Nanobody mutations against bacterial ribosomal protein uS8

An isoleucine on a β-strand, surrounded by polar and charged side chains, lay at the center of the site that a nanobody was modelled to occupy on bacterial small ribosomal subunit protein uS8. All structures and binding effects described here were predicted, and none was measured.

Target sequence: MSFNDPIADFLTRIRNAQNAQRKYVDIMLSKMKINIANILKEHGFIENFIQNEKNRKMRIFLKYTSKRKGIIRQLKRVSKPGRRIYKPVDSLPRVLGGIGIALLSTSKGVIDDREARKLKVGGEVICYIW

Starting nanobody: DVQLVESGGGLVQPGGSLRLSCAASGFTFSSYVMGWFRQAPGKEREFIGAIDLSDDDAFYAISEKGRFTISRDNSKNTLYLQMNSLRPEDTAVYYCAKSRGDFPPFPRHIDYWGQGTLVTVSS

Co-folded model of the target and the binder:
């Protein structure tokens, strides 16, 4: 049920699958979701993901500690269709002092806050992850 | 006695196509996820993609951009890999893989491997 905010639905499905201790979660494929998943993988929040373009699915392999706790502590949707949140590069927050990340939609694509600072671009703040 | 026998490899020019086959025996083929991996010289074995129990449920590594298509024929116990627009970087030994039952893109989850078939892409 993501007709109004497919990114919020994406994050919720990951959260619910992790809370249920599932090995993976299947989510409807989109370019924005692939870009987000790449960043999650780069930061070690997920183990990997694969895609099935024919059936428009992506499969995300979740990551857990040795005590079976999910690696992702929080996925917070920030910008929403009814209220977009834009920040210039010099106003980007450091999530948990830099331990977490902020994801942005920018003129350079979907990037995290570290890359946004390197490229000196601001944008729409999609979510915080820690 | 599980056996996976790949065939169809060979020398092909850049831009060409090959269709690899994997004849499976010794298990109920239609009950297992099947996949393709490859290993270039000096590199680790790399996931290409896998197909669930039906022909229309194939998943691919994100790096594969539509040049490769996996299919299966459960009536013939055969797995296929159609490779198009081949590049020299595709030169590798290609392996058929039977999963243990789970579907992840990791070699550690593979129950049995085929012997491999060599694909060489060069002019």
């Amino acid at each position: 049920m993501s007709f109004n905010d497919p990114i919020a639905d994406f994050l919720t499905r990951i959260r619910n699958a992790q809370n249920a201790q599932r090995k993976y979660v299947d989510i409807m494929l989109s370019k924005m979701k692939i870009n987000i998943a790449n960043i999650l993988k780069e930061h070690g929040f997920i183990e990997n993901f694969i895609q099935n373009e024919k059936n428009r699915k992506m499969r995300i392999f979740l990551k857990y500690t040795s005590k079976r706790k999910g690696i992702i502590r929080q996925l917070k949707r920030v910008s929403k269709p009814g209220r977009r949140i834009y920040k210039p590069v010099d106003s980007l927050p450091r999530v948990l002092g830099g331990i977490g990340i902020a994801l942005l939609s920018t003129s350079k694509g979907v990037i995290d806050d570290r890359e946004a600072r390197k490229l000196k671009v601001g944008g729409e703040v999609i979510c915080y992850i820690w | 006695d599980v056996q996976l026998v790949e065939s169809g490899g060979g020398l092909v020019q850049p831009g060409g196509s090959l269709r690899l086959s994997c004849a499976a025996s010794g298990f109920t083929f239609s009950s297992y996820v099947m996949g393709w991996f490859r290993q270039a010289p000096g590199k680790e074995r790399e996931f290409i993609g896998a197909i669930d129990l039906s022909d229309d449920d194939a998943f691919y590594a994100i790096s594969e951009k539509g040049r490769f298509t996996i299919s299966r024929d459960n009536s013939k116990n055969t797995l296929y890999l159609q490779m198009n627009s081949l590049r020299p970087e595709d030169t590798a030994v290609y392996y058929c893989a039977k999963s243990r039952g789970d579907f992840p893109p990791f070699p550690r989850h593979i129950d049995y491997w085929g012997q491999g078939t060599l694909v060489t892409v060069s002019s």

Numbering ran sequentially along each chain, without an antibody scheme. The target's isoleucine, Ile50, touched binder residues Phe47, Phe59, Ile62, Phe103 and Pro105. Each variant was made by mutating the working design, the best nanobody up to that point.

The first variant combined Ala58→Ile in CDR2 with Asp102→Ala in CDR3. The alanine's backbone had hydrogen-bonded to target Asn52, and the aspartate had formed a salt bridge with target Lys23. Predicted binding was weaker. The backbone bond survived and Ala102 met target Tyr24, but the bridge vanished and binder Phe103 left target Ile50, losses that may have mattered together in this setting.

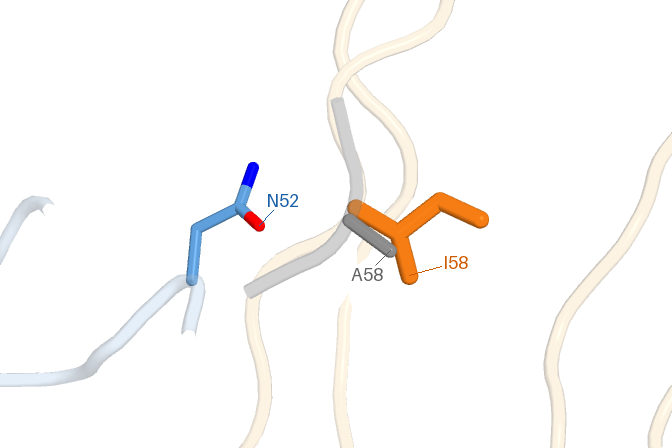
Ala58→Ile beside target Asn52, with the old side chain gray, the new one orange and the target blue. In every panel, a dashed line is a polar contact in that particular model; the description keeps to bonds found in a majority of the models.

Asp52→Asn changed a residue without a steady contact, while Phe59→Leu replaced a ring lying against target Ile50, Gln51, Asn52, Lys57 and Arg59. Computed binding went down sharply, and no reliable pose emerged. Leucine probably could not cover the same broad surface, although neither mutation was tested alone.

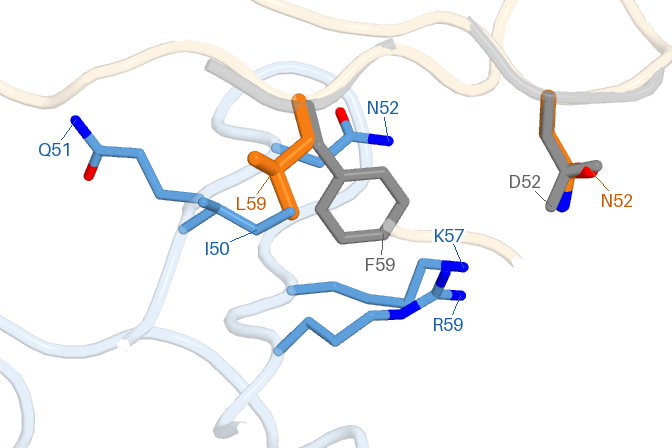
Phe59→Leu and Asp52→Asn, overlaid on the earlier pose near target Ile50, Lys57 and Arg59.

Next came Asp52→Glu, Asp56→Gly and Phe103→Asp. Asp52 had no steady partner, Asp56 grazed target Asn52, Lys54 and Asn55, and Phe103 rested on target Ile50. The modelled interface deteriorated greatly. With no dependable pose, a looser CDR2 and a charge beside hydrophobic surface both remained possible causes.

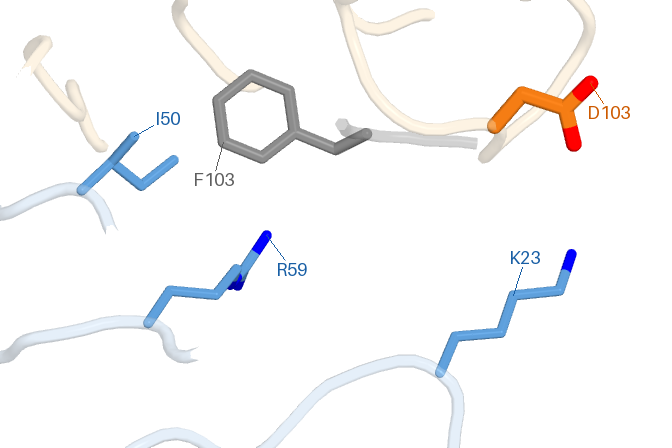
Phe103→Asp, overlaid on the earlier pose near target Lys23, Ile50 and Arg59.

Ala58→Gln, at the backbone bond to target Asn52, accompanied Phe103→Tyr and Pro105→Ile. Both old CDR3 residues touched target Ile50, and the proline also reached Asn48 and Phe61. Predicted binding was essentially unchanged. The backbone bond persisted and both new CDR3 side chains covered target Ile50 and Phe61, apparently giving equivalent packing.

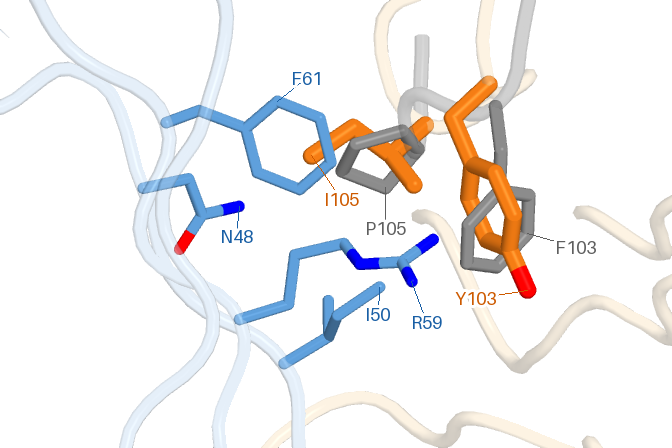
Pro105→Ile and Phe103→Tyr with target Asn48, Ile50, Arg59 and Phe61.

Asp102→Asn neutralized the partner of target Lys23, and Phe106→Ser removed a ring from target Glu47 and Asn48. Computed binding held about level. Asn102 leaned on target Tyr24, Ser106 found no steady partner and Phe103 left target Ile50, suggesting that the lost contacts were dispensable here.

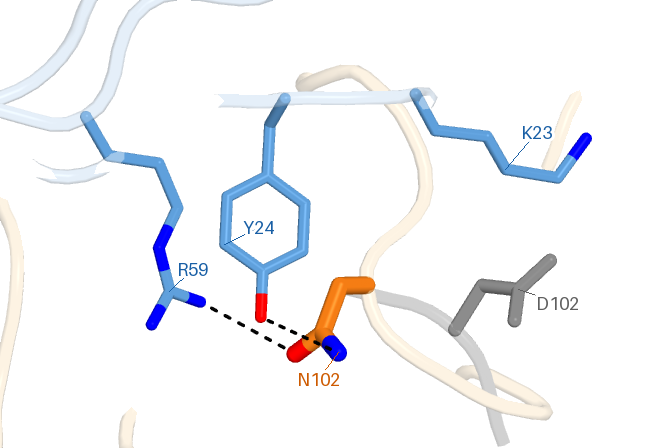
Asp102→Asn with target Lys23, Tyr24 and Arg59.

Asp102→Glu lengthened that same acid, while Pro104→Trp enlarged a residue that only brushed target Phe61. The variant was predicted to bind about as tightly as before. Glu102 hydrogen-bonded to target Tyr24 and Trp104 lay against target Lys23, perhaps offsetting the lost bridge and the withdrawal of binder Ile62 and Phe103 from target Ile50.

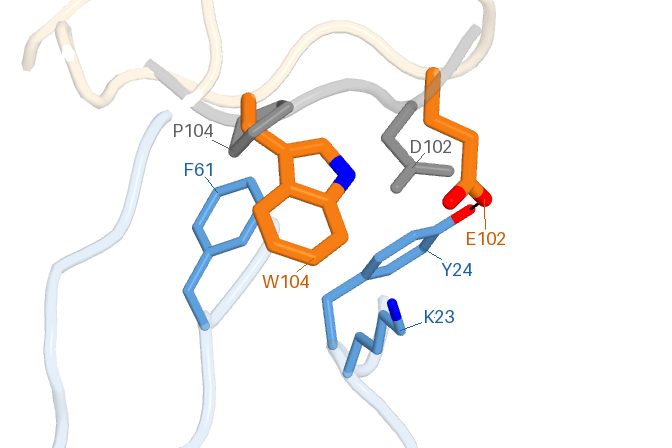
Asp102→Glu and Pro104→Trp with target Lys23, Tyr24 and Phe61.

Pro105→Gln and Arg108→Glu altered the proline on target Asn48, Ile50 and Phe61 and the arginine paired with target Glu47. The modelled interface deteriorated. Gln105 kept only target Phe61, the salt bridge disappeared, and binder Phe47 and Ile62 lost target Ile50. Poorer packing and repulsion between acids were both plausible reasons.

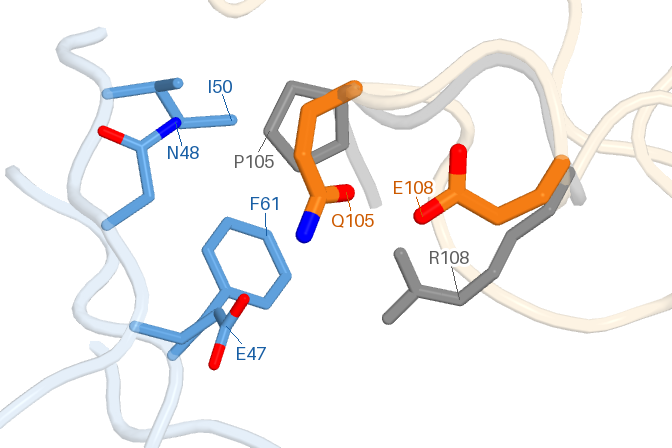
Pro105→Gln and Arg108→Glu with target Glu47, Asn48, Ile50 and Phe61.

Asp57→Glu extended a side chain hydrogen-bonded to target Asn52, and Phe103→Glu replaced a ring on target Ile50. Computed binding scarcely moved. Glu57 bonded to target Asn52 and Asn55 and bridged to Lys57, while binder Asp52 paired with target Arg59. These gains may have balanced the packing lost at binder positions 103 and 105.

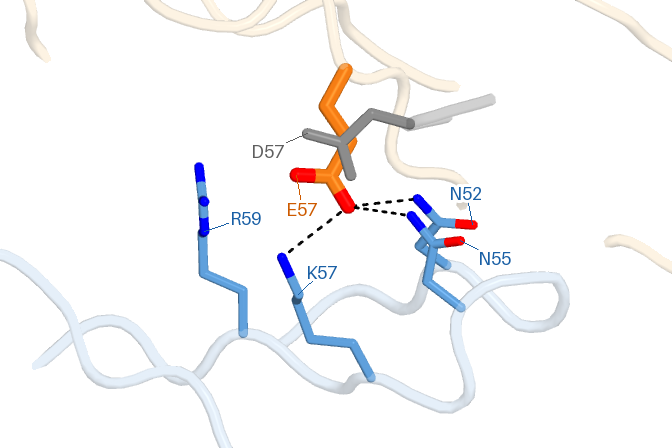
Asp57→Glu with target Asn52, Asn55, Lys57 and Arg59.

Asp57→Glu was then combined with Ala58→Gly and Pro104→Gln, changing both residues bonded to target Asn52 and the proline grazing target Phe61. Predicted binding was far weaker, and the nanobody could not be placed reliably. Adding glycine and removing proline may have made the binding loops too flexible.

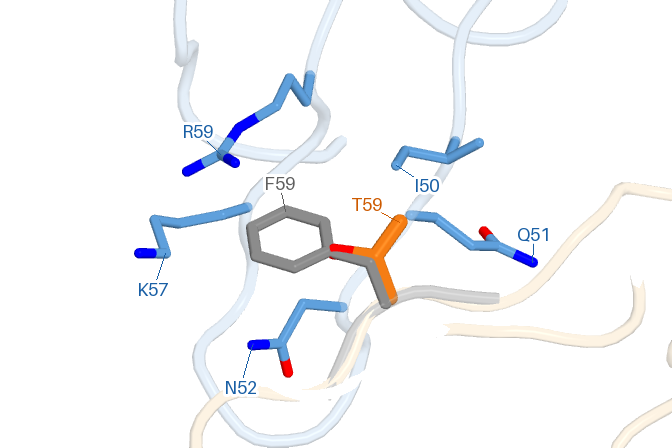
Phe59→Thr, overlaid on the earlier pose near target Ile50, Lys57 and Arg59.

Immediately before that triple mutant, another variant had paired Phe59→Thr with Phe106→Tyr, changing the ring spanning target Ile50 and its neighbors and the ring on target Glu47 and Asn48. Its computed binding also fell steeply, with no trustworthy pose. Losing the broad aromatic face at binder position 59 seemed a likelier cause than adding a hydroxyl at 106.

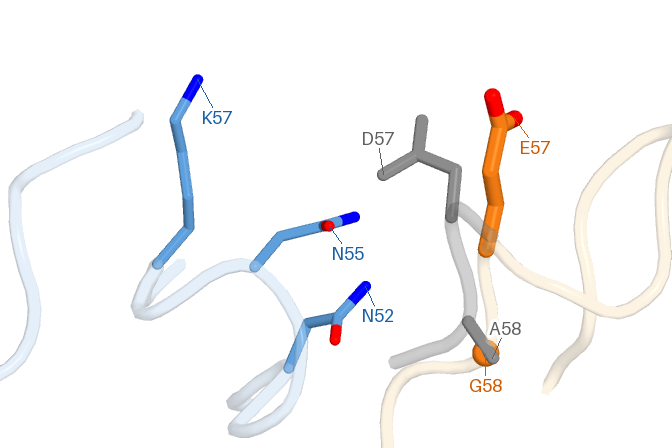
Asp57→Glu and Ala58→Gly, from the triple mutant, with target Asn52, Asn55 and Lys57.

The starting sequence, still the working design, next received Asp52→Glu, Asp57→Glu and His109→Gly. Only Asp57 had held a steady contact, with target Asn52. The modelled interface improved, and this became the working design. Glu52 formed a salt bridge with target Arg59, and Glu57 with target Lys57, while Gly109 had no steady partner. Binder Pro105 gained a backbone bond to target Asn48, though Phe103 loosened from Ile50. The longer acids probably reached the basic pair more easily.

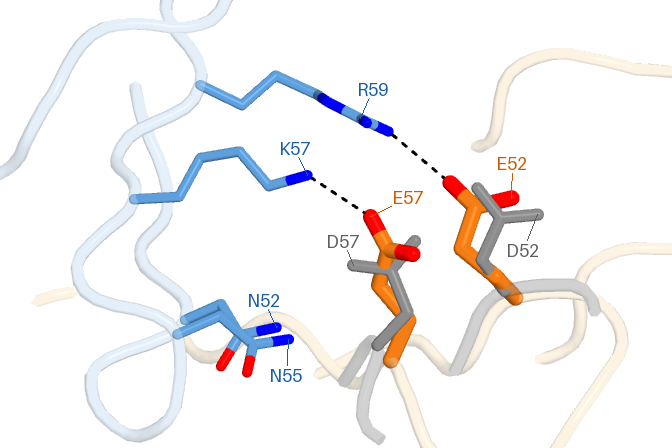
Asp57→Glu and Asp52→Glu with target Asn52, Asn55, Lys57 and Arg59.

On this background, Ala58→Ile and Asp102→Ala changed the alanine bonded to target Asn52 and the aspartate touching target Lys23 and Tyr24. The variant was predicted to bind more tightly, and both mutations were kept. Ile58 only skimmed target Gln51 and Asn52, and Ala102 retained Tyr24. These contacts did not explain the gain, but the reversal from the first variant showed that the pair's effect depended on the surrounding sequence.

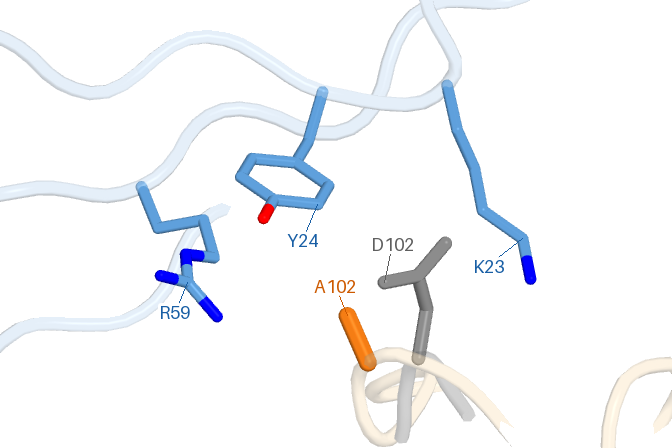
Asp102→Ala with target Lys23, Tyr24 and Arg59.

Phe29→Ala shortened a CDR1 residue without steady target contact, and Pro104→Ile replaced the proline brushing target Phe61. Computed binding went down greatly. Ile104 still only brushed that ring, Glu57 gained a bond to target Asn52, and Ala102 lost target Tyr24. Such small shifts explained little, although proline may have helped shape CDR3.

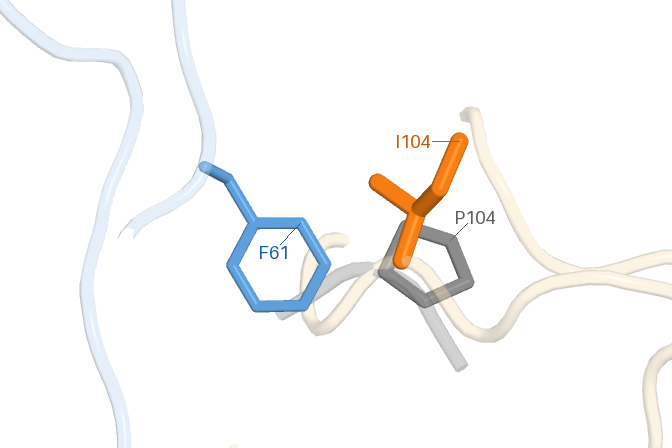
Pro104→Ile beside target Phe61.

Glu52→Asp shortened the partner of target Arg59, while Phe59→Val replaced the ring across target Ile50 and its neighbors. Predicted binding was much weaker, with no convincing pose. Aspartate had supported a pose in the starting design, so suspicion fell mainly on the missing ring.

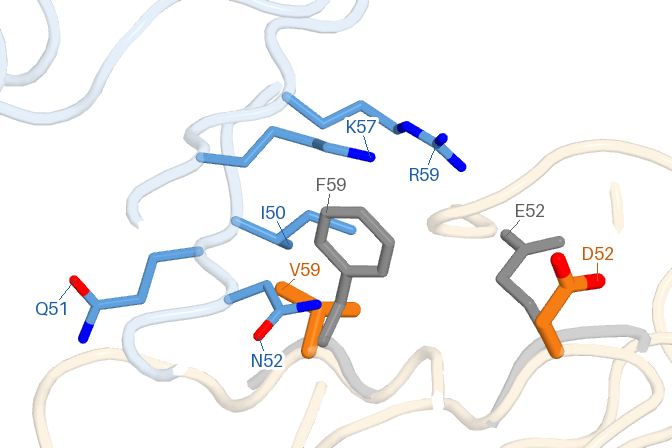
Phe59→Val and Glu52→Asp, overlaid on the earlier pose near target Ile50, Lys57 and Arg59.

Glu52→Gln removed the charge facing target Arg59, and Pro104→His changed the proline near target Phe61. The modelled interface deteriorated markedly. Gln52 hardly reached the arginine, His104 met target Lys23, and Pro105 lost its backbone bond to target Asn48. Both the missing bridge and an altered CDR3 could have contributed.

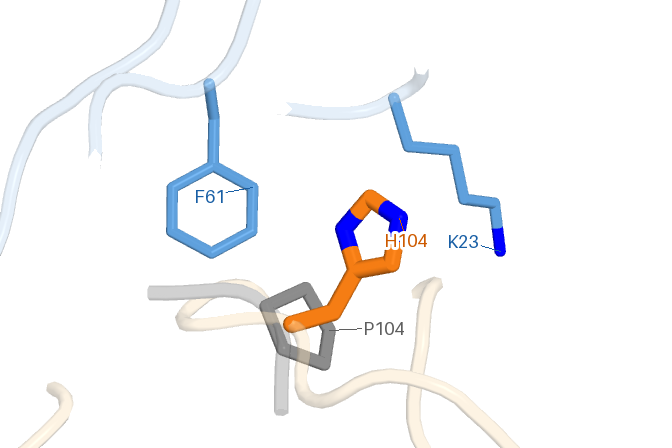
Pro104→His with target Lys23 and Phe61.

Phe59→Gln exchanged the ring over target Ile50 for an amide, and Arg108→Lys changed the base paired with target Glu47. This variant was predicted to bind far more weakly and had no reliable pose. Because lysine preserved the charge, loss of the ring was the likelier cause.

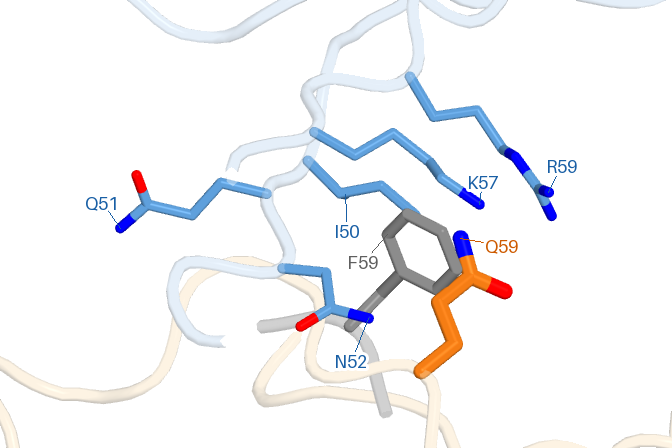
Phe59→Gln, overlaid on the earlier pose near target Ile50, Lys57 and Arg59.

Ser54→Arg, Phe103→Glu and Pro104→Ile came together. The serine had no steady partner, the other two grazed target Phe61, and Phe103 also brushed target Ile50. Computed binding dropped steeply. Glu103 took over target Tyr24 from Ala102, and Pro105 lost its hold on target Asn48, suggesting an unfavorable rearrangement of CDR3.

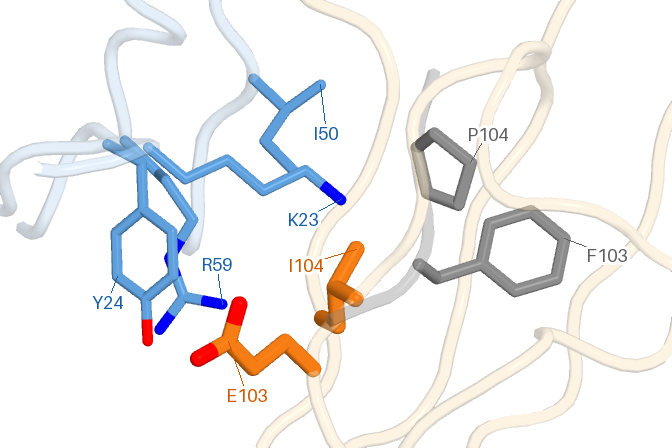
Phe103→Glu and Pro104→Ile near target Lys23, Tyr24, Ile50 and Arg59, with the old binder overlaid on the new pose.

Phe29→Ala and Val33→Ala trimmed two CDR1 residues, neither in steady contact with the target. Predicted binding was stronger, and both were kept. The alanines made no steady contacts either, but Glu57 gained a hydrogen bond to target Asn52. The benefit was presumably indirect, and it pointed toward Pro104→Ile as the liability in the earlier pairing with Phe29→Ala.

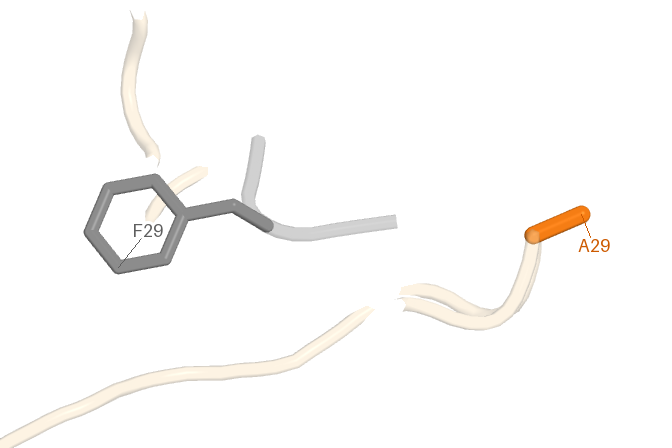
Phe29→Ala, with the old binder overlaid on the new pose and no target residue close enough to draw.

This variant was the best overall, with a confidently modelled interface and far stronger predicted binding than the start. It carried Phe29→Ala, Val33→Ala, Asp52→Glu, Asp57→Glu, Ala58→Ile, Asp102→Ala and His109→Gly.

Final nanobody: DVQLVESGGGLVQPGGSLRLSCAASGFTASSYAMGWFRQAPGKEREFIGAIELSDDEIFYAISEKGRFTISRDNSKNTLYLQMNSLRPEDTAVYYCAKSRGAFPPFPRGIDYWGQGTLVTVSS

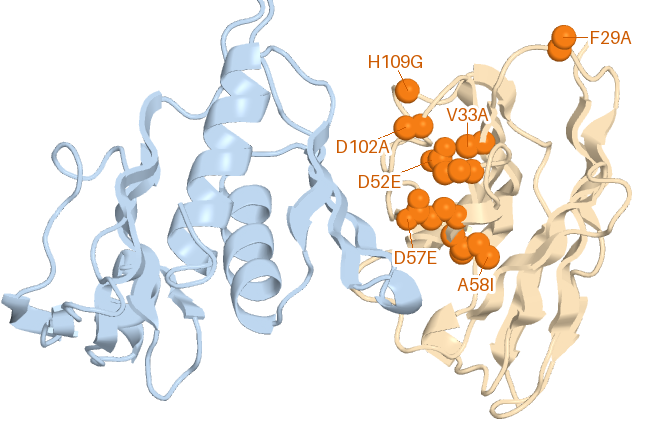
The final complex, with the target pale blue, the binder pale orange and the mutated side chains as orange spheres.

The predictions favored a binder that surrounded target Ile50 with hydrophobic residues at positions 47, 59, 62 and 105, and whose backbone at 58, 60 and 105 bonded to target Asn52, Gln51 and Asn48. Around that core they favored complementary charges: glutamates at 52 and 57 for target Arg59 and Lys57, and arginine at 108 for target Glu47. Binder positions 102, 103 and 106 tolerated some variety. The changes to avoid, though each was tested only alongside others, were neutralizing position 52, reversing the charge at 108, most replacements of Pro104 and, above all, giving up the aromatic ring of Phe59.